# Side-chain swaps in a minibinder against a cofactor biosynthesis domain protein

The target is the dinitrogenase iron-molybdenum cofactor biosynthesis domain-containing protein from a Gammaproteobacteria bacterium.

Target sequence: MHWHLVRISGLLIWVNDFLAPDGEYCHMTVLTINLDKSQSDAITCELGETVCAVDSLEDGCVLVEKEEFSKIVYGITADSPSLAEITNLVGLTLISTRIILIGEPGLLAERAGWCGLGVELLPNPTTDELVHGVEEKSITAIAQG

Starting binder sequence: SISSKKIIEILLKKIDKEELPNLSKKEIRKKLFEILQEYDFSDDELIEALKIVNEIIREIEEQ

Predicted complex (target, then binder):
Amino acid sequence: MHWHLVRISGLLIWVNDFLAPDGEYCHMTVLTINLDKSQSDAITCELGETVCAVDSLEDGCVLVEKEEFSKIVYGITADSPSLAEITNLVGLTLISTRIILIGEPGLLAERAGWCGLGVELLPNPTTDELVHGVEEKSITAIAQG
Amino acid sequence: SISSKKIIEILLKKIDKEELPNLSKKEIRKKLFEILQEYDFSDDELIEALKIVNEIIREIEEQ
């Protein structure tokens, strides 16, 4: 018979309790991808968190493979990321890593289903909304309208 | 919609069971995502399948 959910669950728990590095990576580090310098600077200045800023998803993925980030803030465009690209980014992180996509409301609305991957959507935040709202809310319901 | 049973059947068929004990939590999720990205899913089906994988992982970690 199929060894369904319970079997894979048991295997994952058993294997990773021995090698679980979560929590020990006490980095309050934020990765920003394709944000304006003013947005990245606001996160650094207002949250007091270390920020690594890159211009492209490719560079972001290189960093994510090398170190752990607590949060990733990604300024999306019509052309980037694709579903395959955001899926790859999500798969490179821990389940506890928050991935927040910012951008035009229409672009986020088209991608509302991506909340199923665990990403959060934040449409056109002001600087204050970016700093504050990164910690506070999912905006998934607005993007589906 | 796609059932958890179908997703688990796909994963069990394609995953290398000898490699699984050597993978960290991060590597396991990446591997499961890679398997499902190669399967013949539409975009909506893929998102639903990956959501199921994330739910499984969360339940494991909450135990």
């Amino acid at each position: 018979m199929h060894w369904h959910l319970v079997r894979i669950s048991g295997l994952l728990i058993w294997v990773n309790d021995f090698l679980a590095p979560d929590g020990e990576y006490c980095h309050m580090t934020v990765l920003t991808i394709n944000l304006d310098k003013s947005q990245s600077d606001a996160i650094t200045c207002e949250l007091g968190e270390t920020v690594c800023a890159v211009d492209s998803l490719e560079d972001g993925c290189v960093l994510v493979e090398k170190e752990e980030f607590s949060k990733i803030v990604y300024g999306i465009t019509a052309d980037s990321p694709s579903l395959a690209e955001i899926t790859n980014l999500v798969g490179l992180t821990l389940i506890s890593t928050r991935i927040i996509l910012i951008g035009e409301p229409g672009l986020l609305a088209e991608r509302a289903g991506w909340c199923g991957l665990g990403v959060e959507l934040l449409p056109n935040p002001t600087t204050d909304e970016l700093v504050h709202g990164v910690e506070e809310k999912s905006i998934t319901a607005i993007a589906q309208g | 919609s796609i059932s958890s049973k179908k997703i688990i059947e796909i994963l069990l068929k394609k995953i290398d069971k000898e490699e699984l004990p050597n993978l960290s939590k991060k590597e396991i999720r990446k591997k499961l995502f890679e398997i499902l990205q190669e399967y013949d899913f539409s975009d909506d089906e893929l998102i639903e399948a990956l959501k199921i994988v994330n739910e499984i992982i969360r339940e494991i970690e909450e135990q």

All structures and binding outcomes here are computed, and none has been checked by experiment.

## 1. L12->S + R29->K

Swapping L12->S + R29->K leaves predicted binding about the same, so the starting sequence remains the working design. Serine loses the leucine's contact with target I8. Lysine keeps arginine's hydrogen bonds to the target backbone at V90 and T93, but not L94. The binder shifts, gaining contacts with target L11 and V15 that may offset these losses.

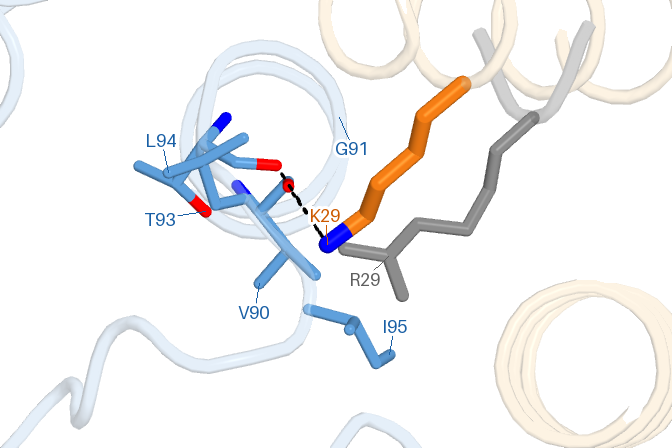
R29->K beside target V90, T93 and L94, with the old side chain gray, the new one orange and target residues blue. Dashes in these pictures mark polar contacts in a single prediction; a bond that most other predictions lack is treated as absent in the text.

## 2. F33->W + Q63->M

With F33->W + Q63->M, the design ranks far worse. Binder F33 lies against target T87, V90 and G91, whereas Q63 only grazes target I13. The swapped binder cannot be placed reliably. Tryptophan may be too large for this helix surface, although neither swap is tested alone.

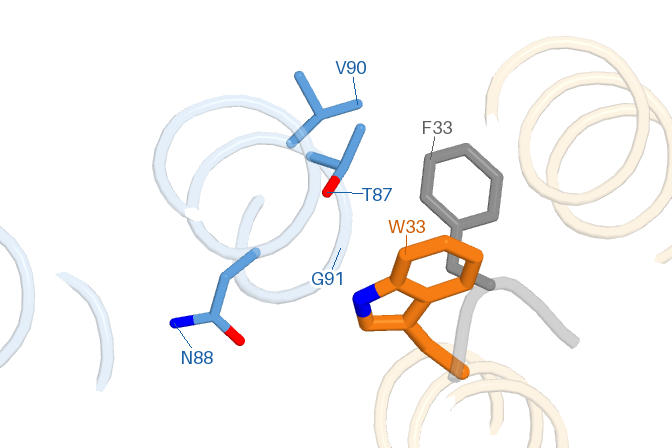
F33->W beside target T87, N88, V90 and G91.

## 3. I60->Q + E61->M

The pair I60->Q + E61->M ranks about level with the working design and is not kept. As the binder moves, its position 60 trades target S9 and L12 for N16. Methionine rests on target I95, which glutamate hardly reaches. The nonpolar contact gained may balance that lost.

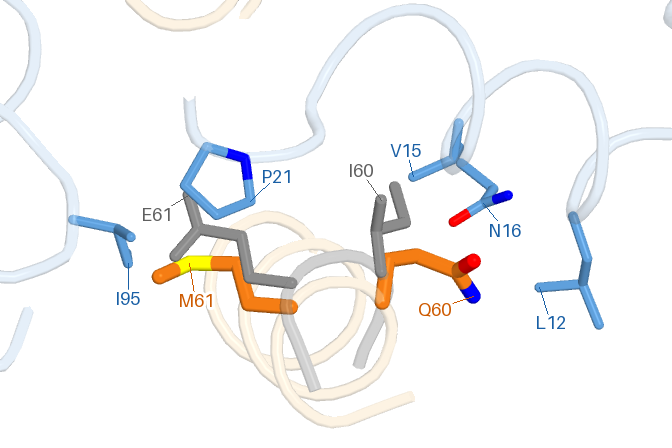
I60->Q + E61->M near target L12, N16 and I95, with the old binder overlaid on the new pose.

## 4. K25->L + Q37->L

Predicted binding is far stronger after K25->L + Q37->L, and this becomes the working design. Binder position 25 gives up its salt bridge to target D22, while L37 retains glutamine's contact with target T87 and adds A84. The binder resettles, bringing its L46 against target L83 and losing hydrogen bonds to target V64 and T93. Leucine at 37 plausibly suits the methyl groups of alanine and threonine, but the gain belongs to the pair.

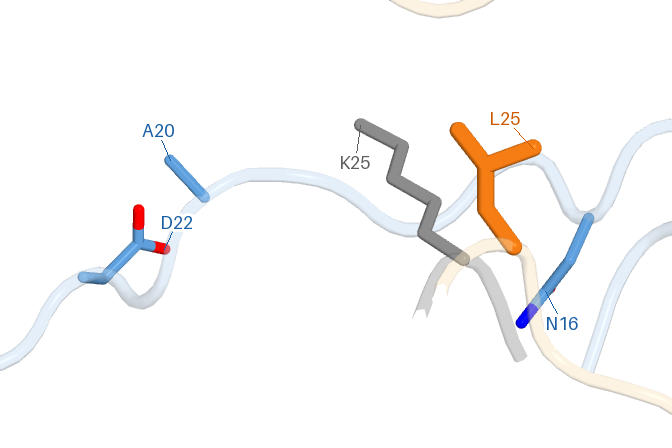
K25->L near target N16, A20 and D22.

## 5. S24->V + I57->S

The design carrying S24->V + I57->S comes out far behind in the prediction. Binder position 24 exchanges a faint contact with target N16 for packing against F18, while position 57 lets go of target I95. A salt bridge from binder K26 to target E68 also disappears. Removing hydrophobic cover from target I95 may contribute to the drop.

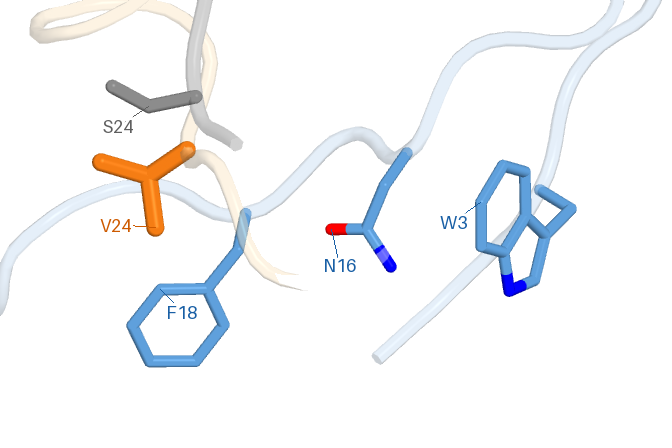
S24->V near target W3, N16 and F18.

## 6. L50->H

On its own, L50->H gives far lower predicted affinity. Histidine touches target T87 and L117, as leucine does, and adds a hydrogen bond to T87. However, the binder shifts: its K30 gains a salt bridge to target E65, while its K26 loses bonds to target E68 and L92. A rigid, polar ring probably fits poorly here despite the extra hydrogen bond.

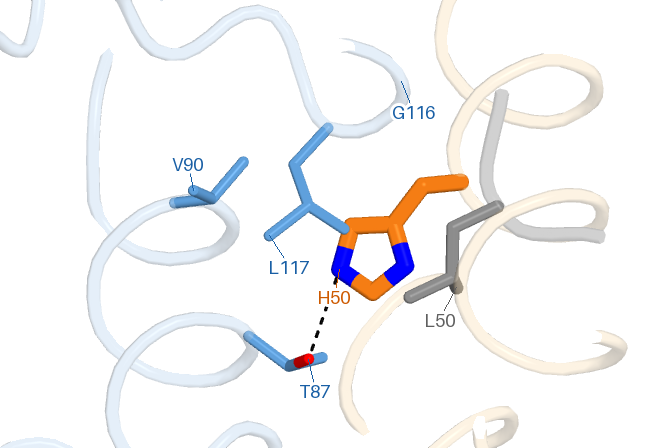
L50->H beside target T87 and L117.

## 7. R29->W + Q63->I

Together, R29->W + Q63->I rank far worse, and no dependable bound arrangement emerges. In the working design, binder R29 hydrogen-bonds to the backbone of target T93 and L94, while Q63 merely brushes target V6. Tryptophan lacks arginine's flexible reach and multiple donors, making that swap the likelier cause.

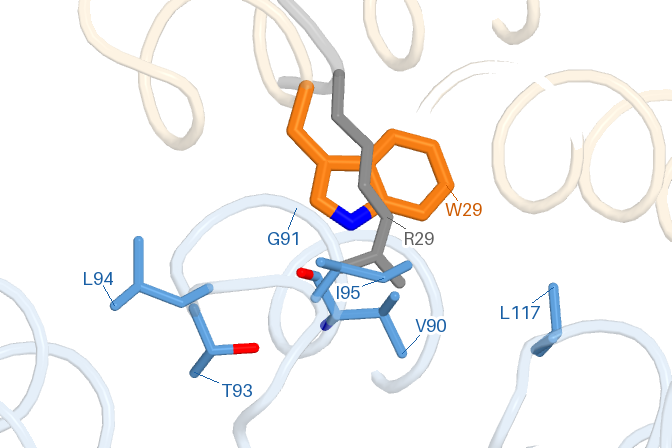
R29->W beside target V90, T93, L94 and I95.

## 8. L12->D + Y39->E

The swaps L12->D + Y39->E come out ahead in the prediction, and both enter the working design. Binder L12 leans on target L11, whereas aspartate only skims target G10 and L11. Binder position 39 has no lasting target contact before or after. Both swaps add negative charge, but the contacts do not explain the gain.

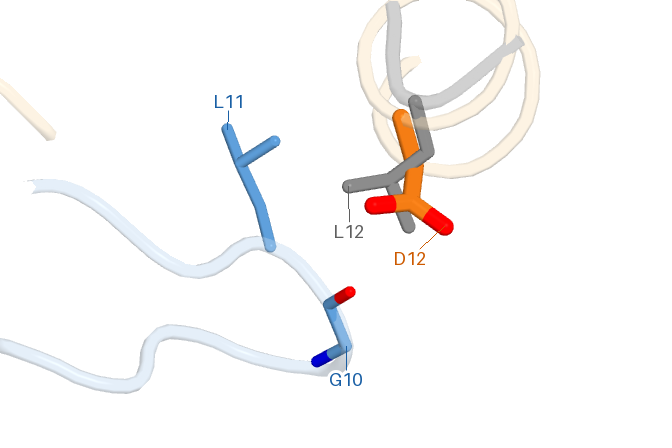
L12->D beside target G10 and L11.

## 9. L20->I

Predicted affinity is essentially unchanged by L20->I, which is not carried forward. Leucine makes only marginal contact with target W14, and isoleucine has no consistent partner, so little seems to be at stake.

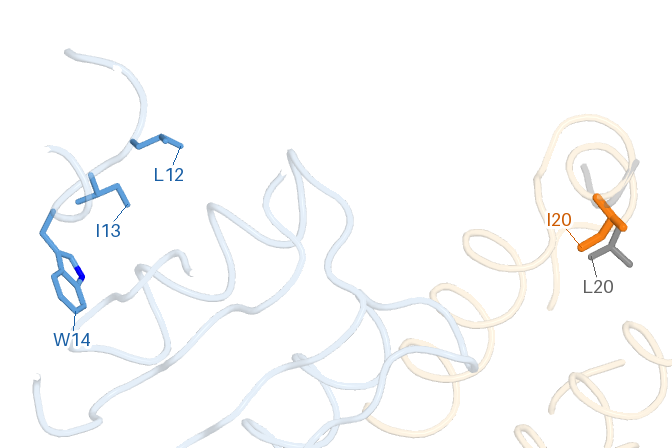
L20->I near target L12, I13 and W14.

## 10. I28->V + R29->E

After I28->V + R29->E, predicted binding is far weaker, and the binder's placement becomes uncertain. Binder I28 has no stable target contact to lose, but R29 bonds to the backbone of target T93 and L94. Glutamate cannot donate hydrogen bonds to carbonyl oxygens and may repel them. An effect of valine on the binder's fold remains possible.

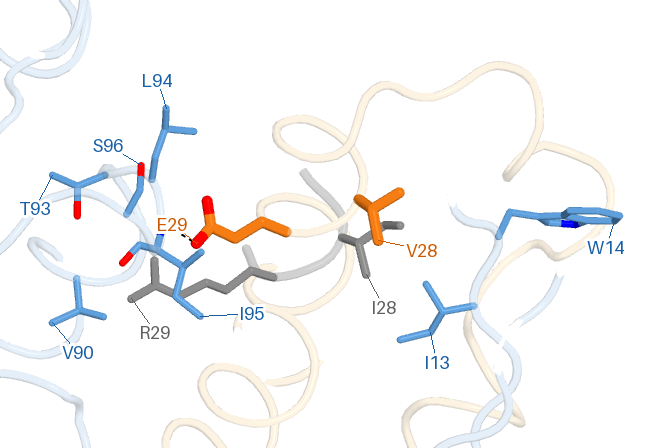
I28->V + R29->E with target I13, W14, V90, T93 and L94.

## 11. I28->R + L50->W

Combining I28->R + L50->W puts the design far behind in the prediction. Binder L50 sits against target T87 and L117, while I28 has no regular target partner. The new complex is too uncertain for contacts to be assigned. Tryptophan may overcrowd the interface, though arginine could also disturb the binder's fold.

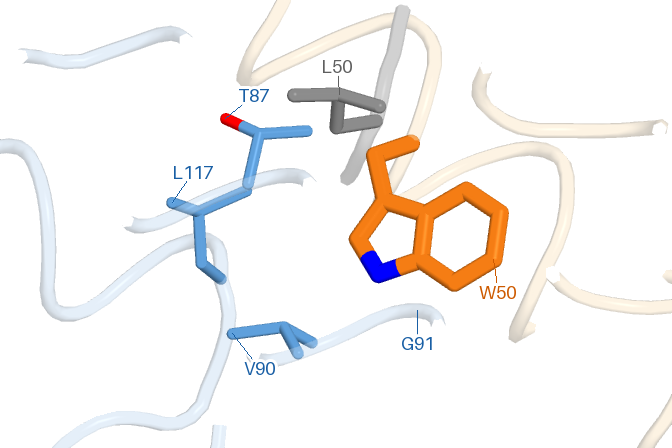
L50->W beside target T87, V90, G91 and L117.

## 12. I47->N

The single swap I47->N ranks far worse. Isoleucine fits against target L83 and G113, whereas asparagine makes only glancing contact with these and with target W114 and L117. This largely nonpolar patch appears to need a hydrocarbon side chain and offers little to a polar amide.

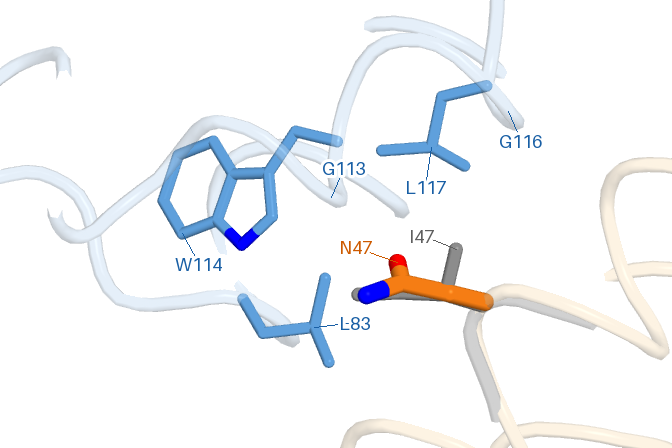
I47->N beside target L83, G113, W114 and L117.

## 13. S24->I + I47->L

Predicted affinity is lower with S24->I + I47->L. Binder position 24 holds no persistent contact in either form. Leucine at 47 keeps target L83 and G113 and adds W114 and L117 as the binder shifts. Broader contact does not ensure a better fit: isoleucine's shape may matter, although the swap at 24 could also be responsible.

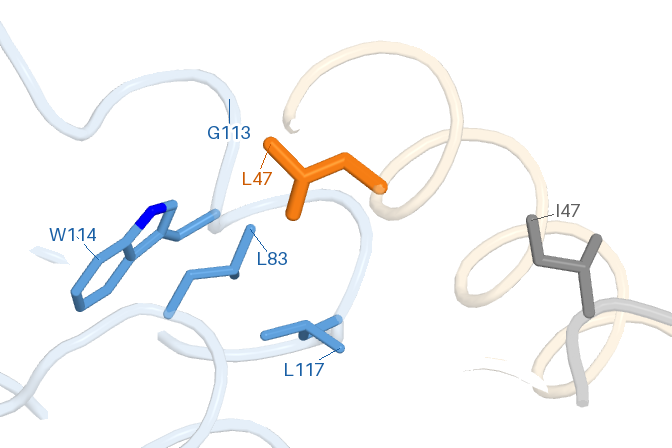
I47->L beside target L83, G113, W114 and L117, with the old binder overlaid on the new pose.

## 14. L50->A

With L50->A, predicted binding is stronger, and the swap joins the working design. Alanine gives up target T87 and scarcely reaches L117. Elsewhere, binder K26 switches its hydrogen bond from the backbone of target L92 to that of V64, and binder K30 gains a salt bridge to target E65. Some packing on target G91 and G113 is lost. Given the histidine and tryptophan results, space here seems limited, and a small residue may let neighbors settle better.

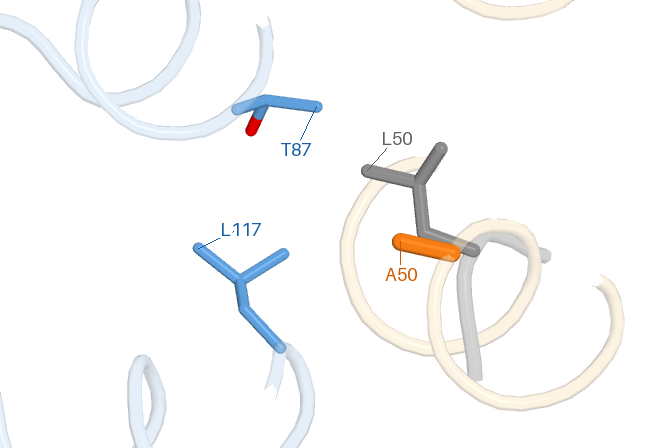
L50->A beside target T87 and L117.

## 15. I8->V

The I8->V design ranks about the same and is not adopted. Isoleucine lies along target S9, G10 and L11, and the shorter valine maintains none of these contacts. They apparently contribute little to predicted binding.

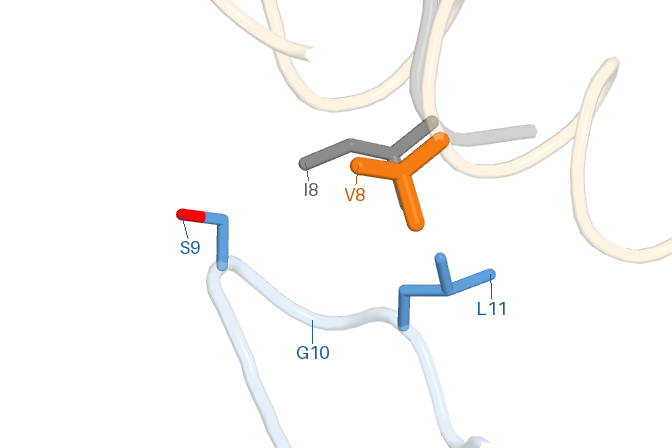
I8->V near target S9, G10 and L11.

## 16. P21->F

Swapping P21->F makes no clear difference to predicted affinity, so proline stays. Proline contacts target W14, while phenylalanine meets target W3 instead, perhaps an even exchange of one tryptophan surface for another.

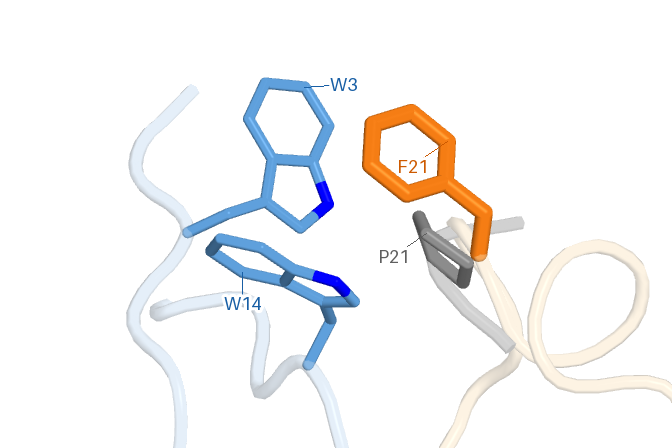
P21->F with target W3 and W14.

## The final design and what the predictions favor

The best overall is design 14, which carries L12->D + K25->L + Q37->L + Y39->E + L50->A. It ranks far better than the start, and its interface is modeled with confidence.

Final binder sequence: SISSKKIIEILDKKIDKEELPNLSLKEIRKKLFEILLEEDFSDDELIEAAKIVNEIIREIEEQ

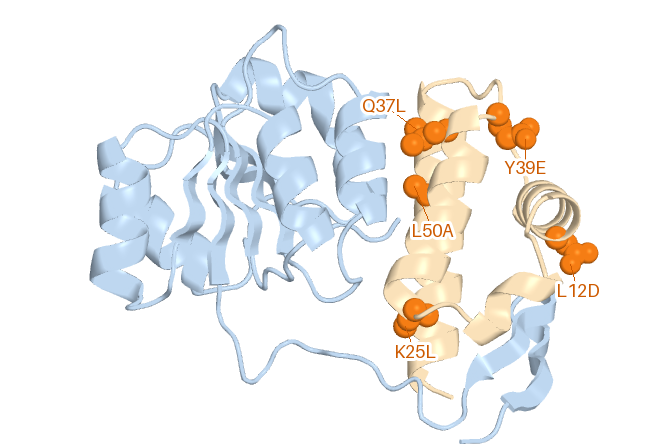
The whole final complex, with the target pale blue, the binder pale orange and side chains that differ from the start as orange spheres.

The predictions favor a binder whose third and fourth helices cover the target's nonpolar surface. Binder F33 and L37 lie around target T87, binder L46 and I47 meet target L83, and binder I57 covers target I95. Support for a hydrophobic side chain is most direct at 47, since 33, 37 and 57 change only in pairs and 46 is untested.

Binder position 29 favors a long, positive hydrogen-bond donor for the target backbone around T93, with arginine retained and lysine apparently tolerated. Binder K26, K30 and N54 supply further polar links. At binder position 50, small alanine ranks best among the residues tried, while positions 8, 20 and 21 tolerate the swaps made.

The predictions argue against bulky rings at binder position 50 and a polar residue at 47. Paired swaps also caution against tryptophan or glutamate at 29, tryptophan at 33, leucine at 47 and serine at 57.